The starting design is a 126-residue nanobody that sits against a mostly helical face of its target, the addiction module toxin RelE. The structures and binding effects described here may be plausible, but all are computed rather than measured.

Target sequence: MTYSLRIRIEAEQDLSEAYHYYQDCRAGLGDEFLLCIEATLATITRQPSLYISVHRNVHRALIHRFPFGVFYFVEDDHIIVVAVMHMRRSPQFWRERVN

Starting design: EVQLVESGGGVVQPGGSLRLSCAASGFDFGIFAMHWVRQAPGKGPEWVSSIRSSGGPTLYADSVKGRFTISRDNSKNTLYLQMNSLRPEDTALYYCARTFTLYPSDINLELLLAYSSQGTLVTVSS

A model of the two together, with the target as the first chain:
Amino acid sequence: MTYSLRIRIEAEQDLSEAYHYYQDCRAGLGDEFLLCIEATLATITRQPSLYISVHRNVHRALIHRFPFGVFYFVEDDHIIVVAVMHMRRSPQFWRERVN
Amino acid sequence: EVQLVESGGGVVQPGGSLRLSCAASGFDFGIFAMHWVRQAPGKGPEWVSSIRSSGGPTLYADSVKGRFTISRDNSKNTLYLQMNSLRPEDTALYYCARTFTLYPSDINLELLLAYSSQGTLVTVSS
């Protein structure tokens, strides 16, 4: 089964915010963050059921090196990324993005 | 809404030149690597060129090295492909796409194409 990947606009903003945060910490660190995100997205696309659900049909994939999770659900042959959030943030911030 | 809109395609004679543009909106264009991919009639997608978020380094498929130049203007959220010395085998529908890294070796081509739109047709014929 081949899955298509969609990143919702809110998750796009999450990526931008995290990137700039890490680049402000150290030049190049935001690029390293995006590398880890891409590796996790690749794993999600190959095996979307690999990561356990954390709320109904929403799964959380923890990324390597950074304290962030990628939150997604699967709808038919689409993988929908709804959030990329720091693990200390309240779950309500991504739960509001899903019905 | 995430959008990538390609333009600049057309019909040109062998040896001619074209400049493709890709206008991006709905995401932070300046932080992502960008790519050109082409699909000739009856063939699968072929990666053409890539450029990092900072504008360098650039990468090219062997078939286009020395003839094509990828560039970007992050202040205009626009990606470019300058195509010189065009050949009939360059005839294809050209797409822009983004990834999180310059080297999408761990992401299949379908993931790369998920962010392209309709593309722009380049026809090279005498």

Numbering runs sequentially along each chain, with no antibody scheme. The binder's Phe100 rests among the target's Ile7, Leu15, Leu34, Ile37, Glu38 and Leu41, while its Ile31 lies against target Tyr19 and Leu34. Binder Asp28 hydrogen-bonds to target Ser16 and His20. The target's Glu12 forms a salt bridge with binder Arg98 and touches binder Val2, and its Glu38 meets binder Thr101. Each trial is made from, and compared with, the best design so far, called the reference.

## Trial 1: alanine 33 to asparagine

The binder's Ala33 has no steady contact with the target. In the model, changing it to asparagine appears to leave the binder worse at binding. Asn33 finds no partner either, so contacts do not explain the loss. Alanine stays.

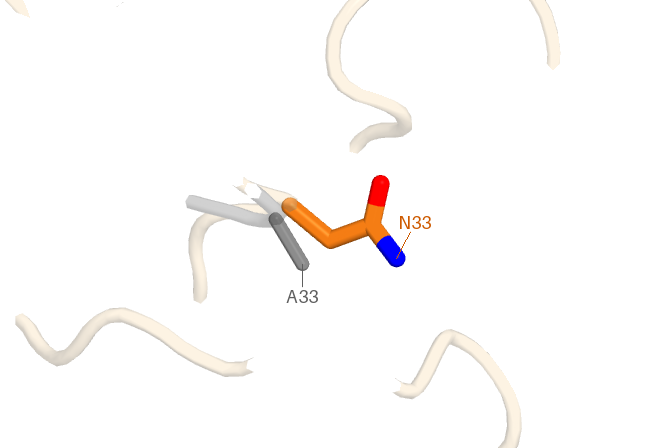
Alanine 33 to asparagine, with the old side chain gray and the new one orange; target residues, blue in close-ups, are too distant to be drawn here. In every panel, a dashed line is a polar contact in that particular model; the text follows the consensus of the predictions, so the two can differ.

## Trial 2: phenylalanine 32 to tyrosine

Binder Phe32 only grazes target Glu12. Following the change to tyrosine, the binder is expected to hold about as tightly as the reference, so phenylalanine stays. Tyr32 lies against Glu12 and hydrogen-bonds to it. The pose shifts, bringing binder Arg52 onto target Leu35 and Glu38 and binder Ser54 onto target Asp31, while binder Phe100 leaves Glu38. Added contacts need not amount to a net gain.

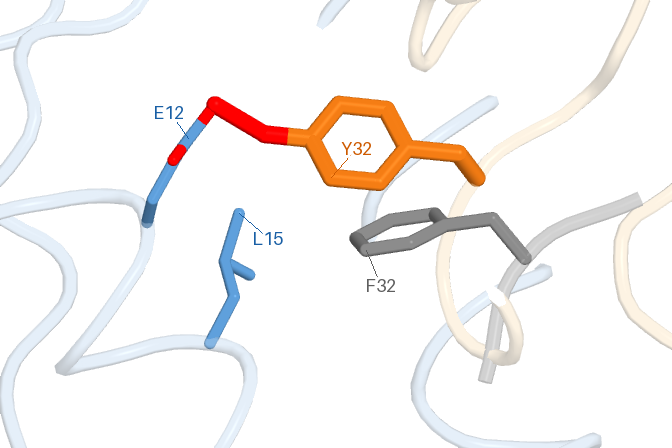
Phenylalanine 32 to tyrosine, with target Glu12 and Leu15.

## Trial 3: phenylalanine 100 to tyrosine

Binder Phe100 occupies the greasy patch around target Ile7, Leu15 and Leu41. With tyrosine there, predicted affinity falls sharply relative to the reference. The variant cannot be placed reliably on the target. Possibly the added hydroxyl is too bulky or too polar for this site.

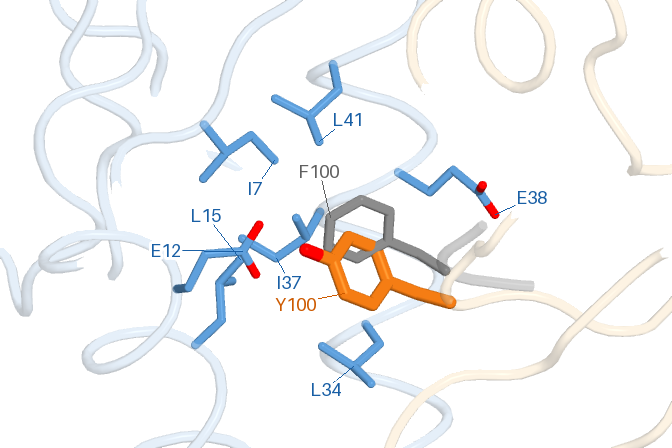
Phenylalanine 100 to tyrosine, among target residues including Ile7, Leu15, Leu34 and Leu41.

## Trial 4: isoleucine 31 to methionine

Binder Ile31 leans on target Tyr19 and Leu34. Upon the change to methionine, the complex is predicted to form less readily. Met31 keeps both neighbours and also reaches target Leu15 and Ser16. Ordering a flexible chain in place of a compact, branched one may cost more than the extra reach repays.

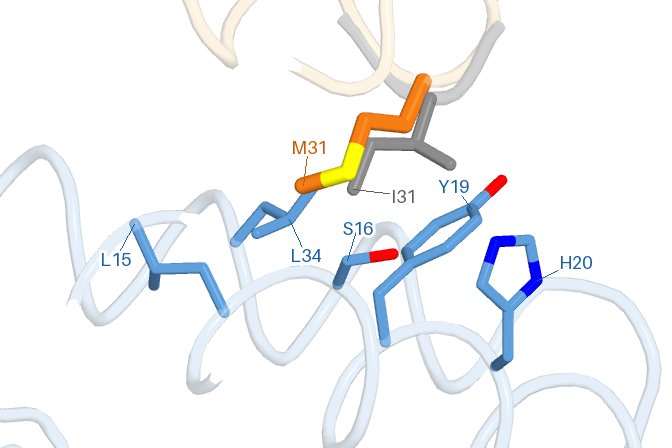
Isoleucine 31 to methionine, with target Leu15, Ser16, Tyr19, His20 and Leu34.

## Trial 5: aspartate 28 to phenylalanine

Binder Asp28 hydrogen-bonds to target Ser16 and His20. As modelled, phenylalanine renders the binder less sticky toward the target. Phe28 lies along target Ile9, Glu12, Gln13 and Ser16, with a backbone hydrogen bond to Glu12. The pose moves, and binder Ile31 trades target Tyr19 for Glu12 and Leu15. The new packing apparently fails to make up for aspartate's polar bonds.

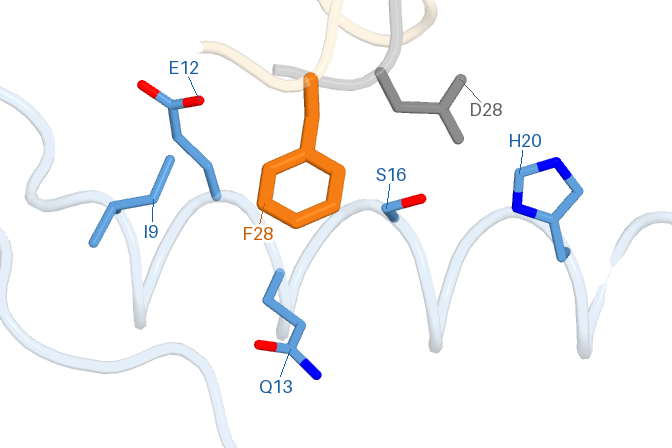
Aspartate 28 to phenylalanine, with target Ile9, Glu12, Gln13, Ser16 and His20.

## Trial 6: arginine 98 to glutamate

Binder Arg98 makes the salt bridge to target Glu12. Carrying glutamate instead, the binder forms a far weaker predicted interaction than the reference does. No trustworthy pose emerges, but putting an acid opposite another acid probably turns attraction into repulsion.

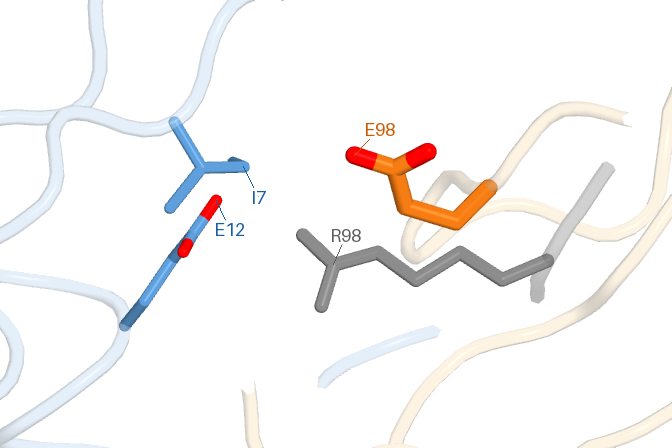
Arginine 98 to glutamate, with target Ile7 and Glu12.

## Trial 7: aspartate 28 to asparagine

This change keeps the shape of binder Asp28, the partner of target Ser16 and His20, while removing its charge. In the model, it appears to leave the binder much worse at binding, with no dependable placement. Asparagine replaces an acceptor oxygen with a donor group, so the site may need the full carboxylate.

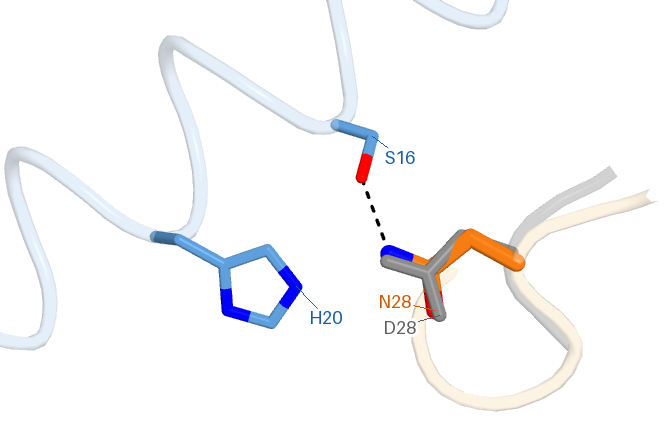
Aspartate 28 to asparagine, with target Ser16 and His20.

## Trial 8: isoleucine 31 to phenylalanine

An aromatic ring replaces binder Ile31, which sits against target Tyr19 and Leu34. Following this change, the binder is expected to bind far less tightly, and its position becomes uncertain. Taken with the methionine result, this suggests that shape matters here as well as hydrophobicity.

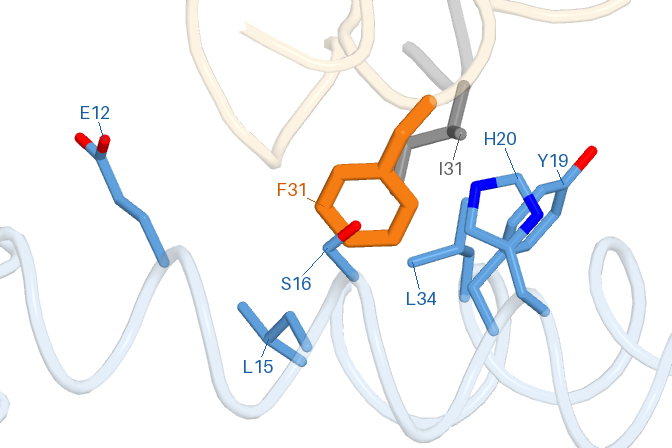
Isoleucine 31 to phenylalanine, among target residues including Leu15, Tyr19 and Leu34.

## Trial 9: phenylalanine 100 to leucine

The ring of binder Phe100 spans target Ile7, Leu15, Leu34, Ile37, Glu38 and Leu41. With leucine in its place, computed affinity increases, and this variant becomes the reference.

Leu100 retains only Ile7, Leu15 and Leu41. The pose shifts so that binder Phe32 settles on target Glu12, while binder Arg52 meets target Leu35 and forms a salt bridge with Glu38. A smaller nonpolar side chain may let the whole face seat better. Arg52 alone is a doubtful explanation, since it makes the same contacts in trial 2 without a net benefit.

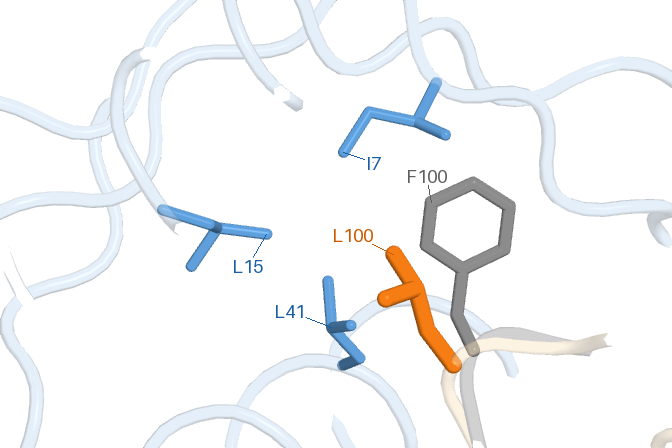
Phenylalanine 100 to leucine, with the old binder laid onto the new pose beside target Ile7, Leu15 and Leu41.

## Trial 10: aspartate 28 to lysine

Binder Asp28 still bonds to target Ser16 and His20 in the new reference. Upon the change to lysine, the modelled complex forms much less readily and has no well-defined arrangement. Lysine is long, positive and unable to accept those hydrogen bonds, which again suggests a need for the carboxylate.

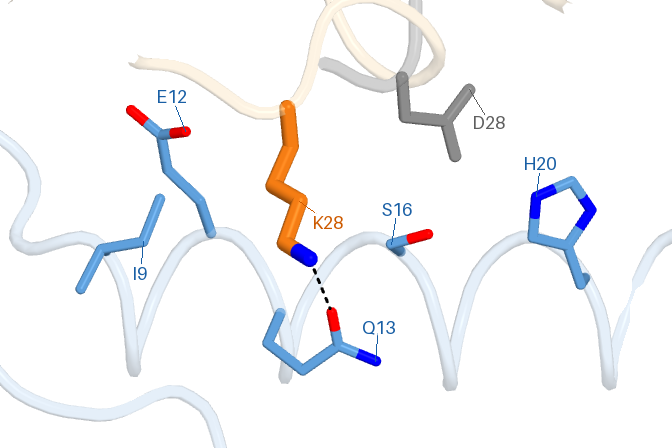
Aspartate 28 to lysine, with target Ile9, Glu12, Gln13, Ser16 and His20.

## Trial 11: alanine 33 to asparagine

Binder Ala33 still lacks a steady target contact, now in a design containing Leu100. Here asparagine renders the binder far stickier in the prediction, and it is carried forward. Asn33 only brushes target Glu38, too little to explain so large a gain. The same change is unfavorable alongside Phe100, so its value seems to depend on the pose that comes with leucine.

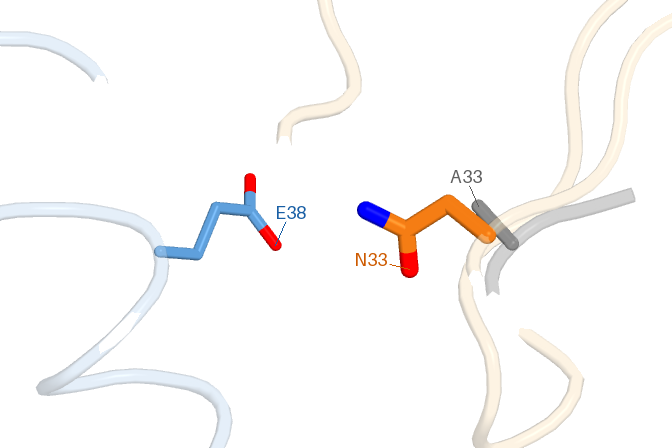
Alanine 33 to asparagine, with target Glu38.

## Trial 12: leucine 111 to phenylalanine

Binder Leu111 rests on Ser4 and Arg6 in a strand of the target. Carrying phenylalanine, the binder forms a stronger predicted interaction and becomes the new reference.

Phe111 keeps those contacts and extends to target His78, so the broad ring probably covers the strand surface better. Elsewhere, binder Asn33 now hydrogen-bonds to target Glu38, and binder Asn108 lies against target Thr2 and bonds to its backbone. These may contribute too, although binder Tyr115 loses a hydrogen bond to target Arg6.

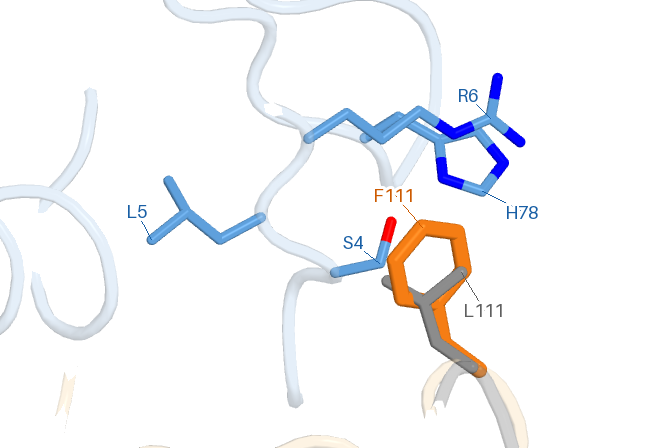
Leucine 111 to phenylalanine, with target Ser4, Leu5, Arg6 and His78.

## Trial 13: asparagine 33 to lysine

Binder Asn33 hydrogen-bonds to target Glu38. In the model, lysine appears to leave the binder far worse at binding. Lys33 does form a salt bridge with Glu38, but binder Arg52, Ser54 and Leu100 lose their packing against target Leu35, Asp31 and Leu41, respectively. The longer chain may disturb its neighbours, especially with the positive Arg52 already engaging that glutamate.

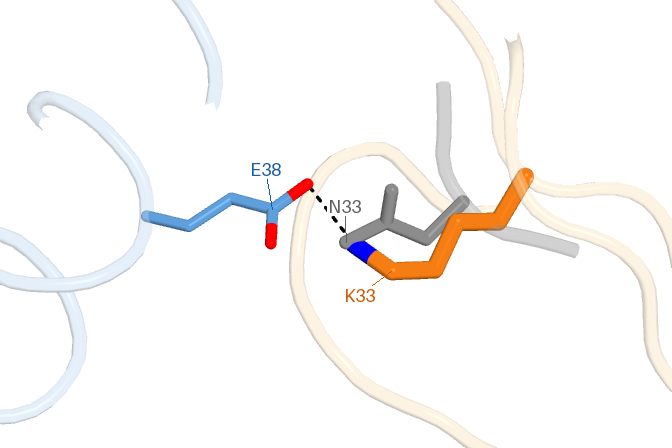
Asparagine 33 to lysine, with target Glu38.

## Trial 14: arginine 98 to asparagine

Binder Arg98 remains paired with target Glu12. Following the change to asparagine, the binder is expected to bind less tightly. Asn98 makes no lasting target contact, so the missing salt bridge is the likely cause. The larger loss with glutamate, though on an earlier reference, fits repulsion costing more than a neutral residue.

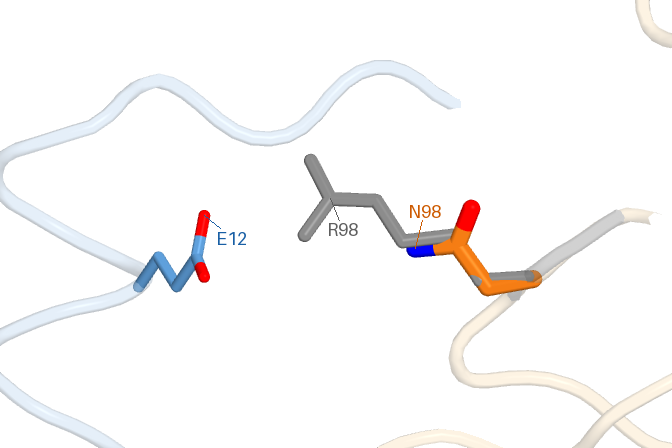
Arginine 98 to asparagine, with target Glu12.

## Trial 15: phenylalanine 32 to aspartate

Binder Phe32 now lies against target Glu12. With aspartate there, predicted affinity drops steeply, and no reliable pose is found. The change probably both removes packing and brings like charges together, whereas the tolerated tyrosine keeps a neutral ring.

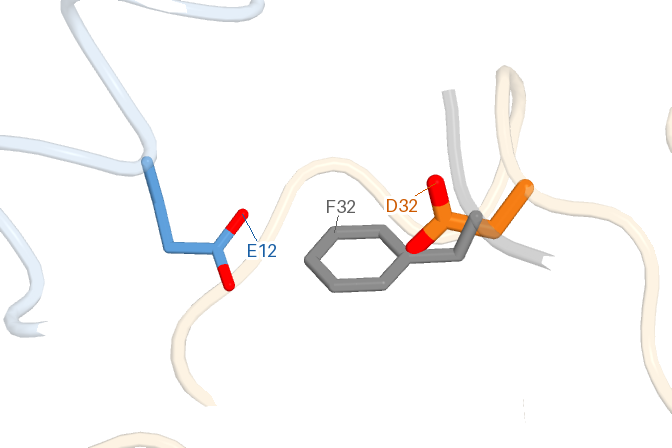
Phenylalanine 32 to aspartate, with target Glu12.

## Trial 16: asparagine 108 to tryptophan

Binder Asn108 touches target Thr2 and hydrogen-bonds to its backbone. Upon the change to tryptophan, the complex is predicted to form far less readily. Trp108 finds no steady partner, and binder Asp106 loses both its contact with target Ala42 and its salt bridge to Arg46. Target Glu38 also exchanges binder Asn33 for Thr101 and Leu102. The bulky ring may rearrange this long binder loop.

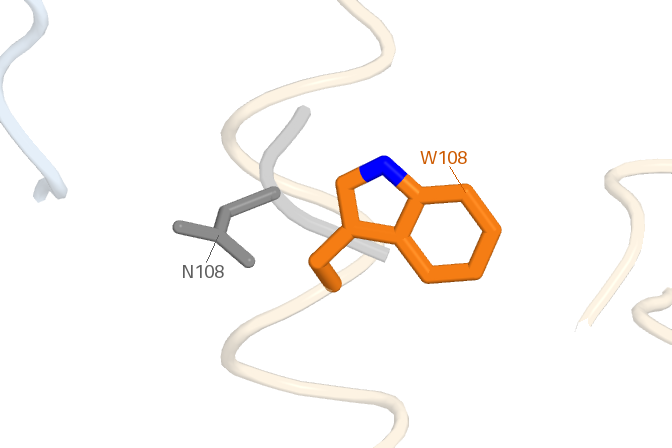
Asparagine 108 to tryptophan, with the old binder laid onto the new pose and no target residue near enough to draw.

## Trial 17: tyrosine 103 to threonine

Binder Tyr103 makes only glancing contact with target Glu38. As modelled, threonine renders the binder less sticky. Thr103 touches Glu38 just as lightly, so the direct contact does not explain the loss. Elsewhere, binder Asn33 and Asn108 lose their hydrogen bonds to the target, while binder Leu102 and Tyr115 gain others. Tyrosine may therefore help by shaping the loop.

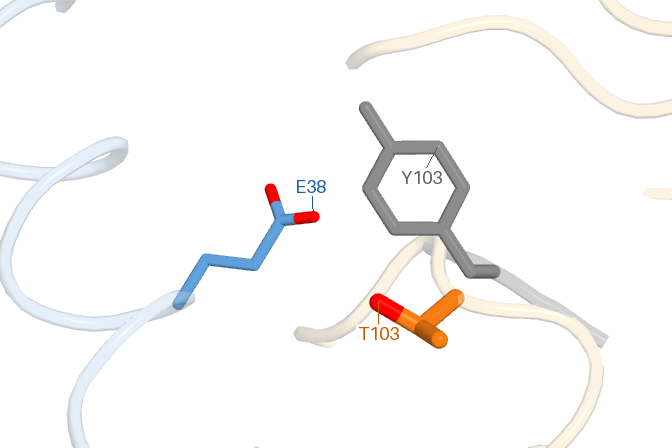
Tyrosine 103 to threonine, with target Glu38.

## Trial 18: serine 54 to aspartate

Binder Ser54 sits against target Asp31. Carrying aspartate there, the binder forms a much weaker computed interaction than the reference does. Its placement is unresolved, but repulsion between neighbouring carboxylates is a reasonable inference.

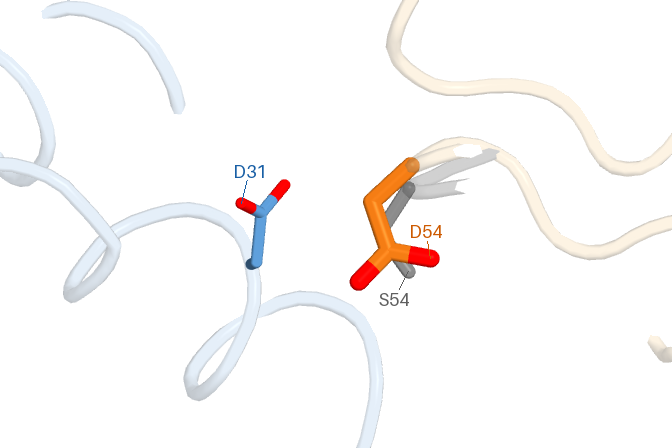
Serine 54 to aspartate, with the variant laid onto the earlier design's pose beside target Asp31.

## The best design and what the predictions favor

The best design overall comes from trial 12. It combines phenylalanine 100 to leucine, alanine 33 to asparagine and leucine 111 to phenylalanine. It is predicted to bind far better than the start, and its interface is modelled with confidence.

Final design: EVQLVESGGGVVQPGGSLRLSCAASGFDFGIFNMHWVRQAPGKGPEWVSSIRSSGGPTLYADSVKGRFTISRDNSKNTLYLQMNSLRPEDTALYYCARTLTLYPSDINLEFLLAYSSQGTLVTVSS

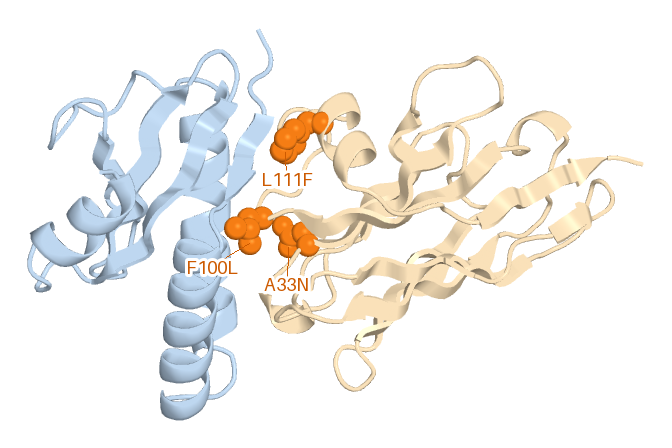
The whole final complex, with the target pale blue, the binder pale orange and the side chains that differ from the start as orange spheres.

The predictions favor nonpolar side chains sized to their sites. The binder does best with leucine at 100 against target Ile7, Leu15 and Leu41, isoleucine at 31 against target Tyr19 and Leu34, and phenylalanine at 111 across target Ser4, Arg6 and His78. An uncharged aromatic ring suits binder position 32.

Around these, they favor matched polar partners: binder Asp28 for target Ser16 and His20, Arg98 for target Glu12, and Asn108 for the backbone of target Thr2. Binder Asn33 suits target Glu38 once Leu100 is present. The final model also has salt bridges from binder Arg52 and Asp106 to target Glu38 and Arg46, respectively, though neither binder position is tested directly.

They disfavor acids at binder positions 32, 54 and 98, which all face acidic target residues, and lysine at 28 or 33. They also argue against tyrosine at 100, methionine or phenylalanine at 31, tryptophan at 108, and trimming Tyr103 to threonine, even though it hardly touches the target.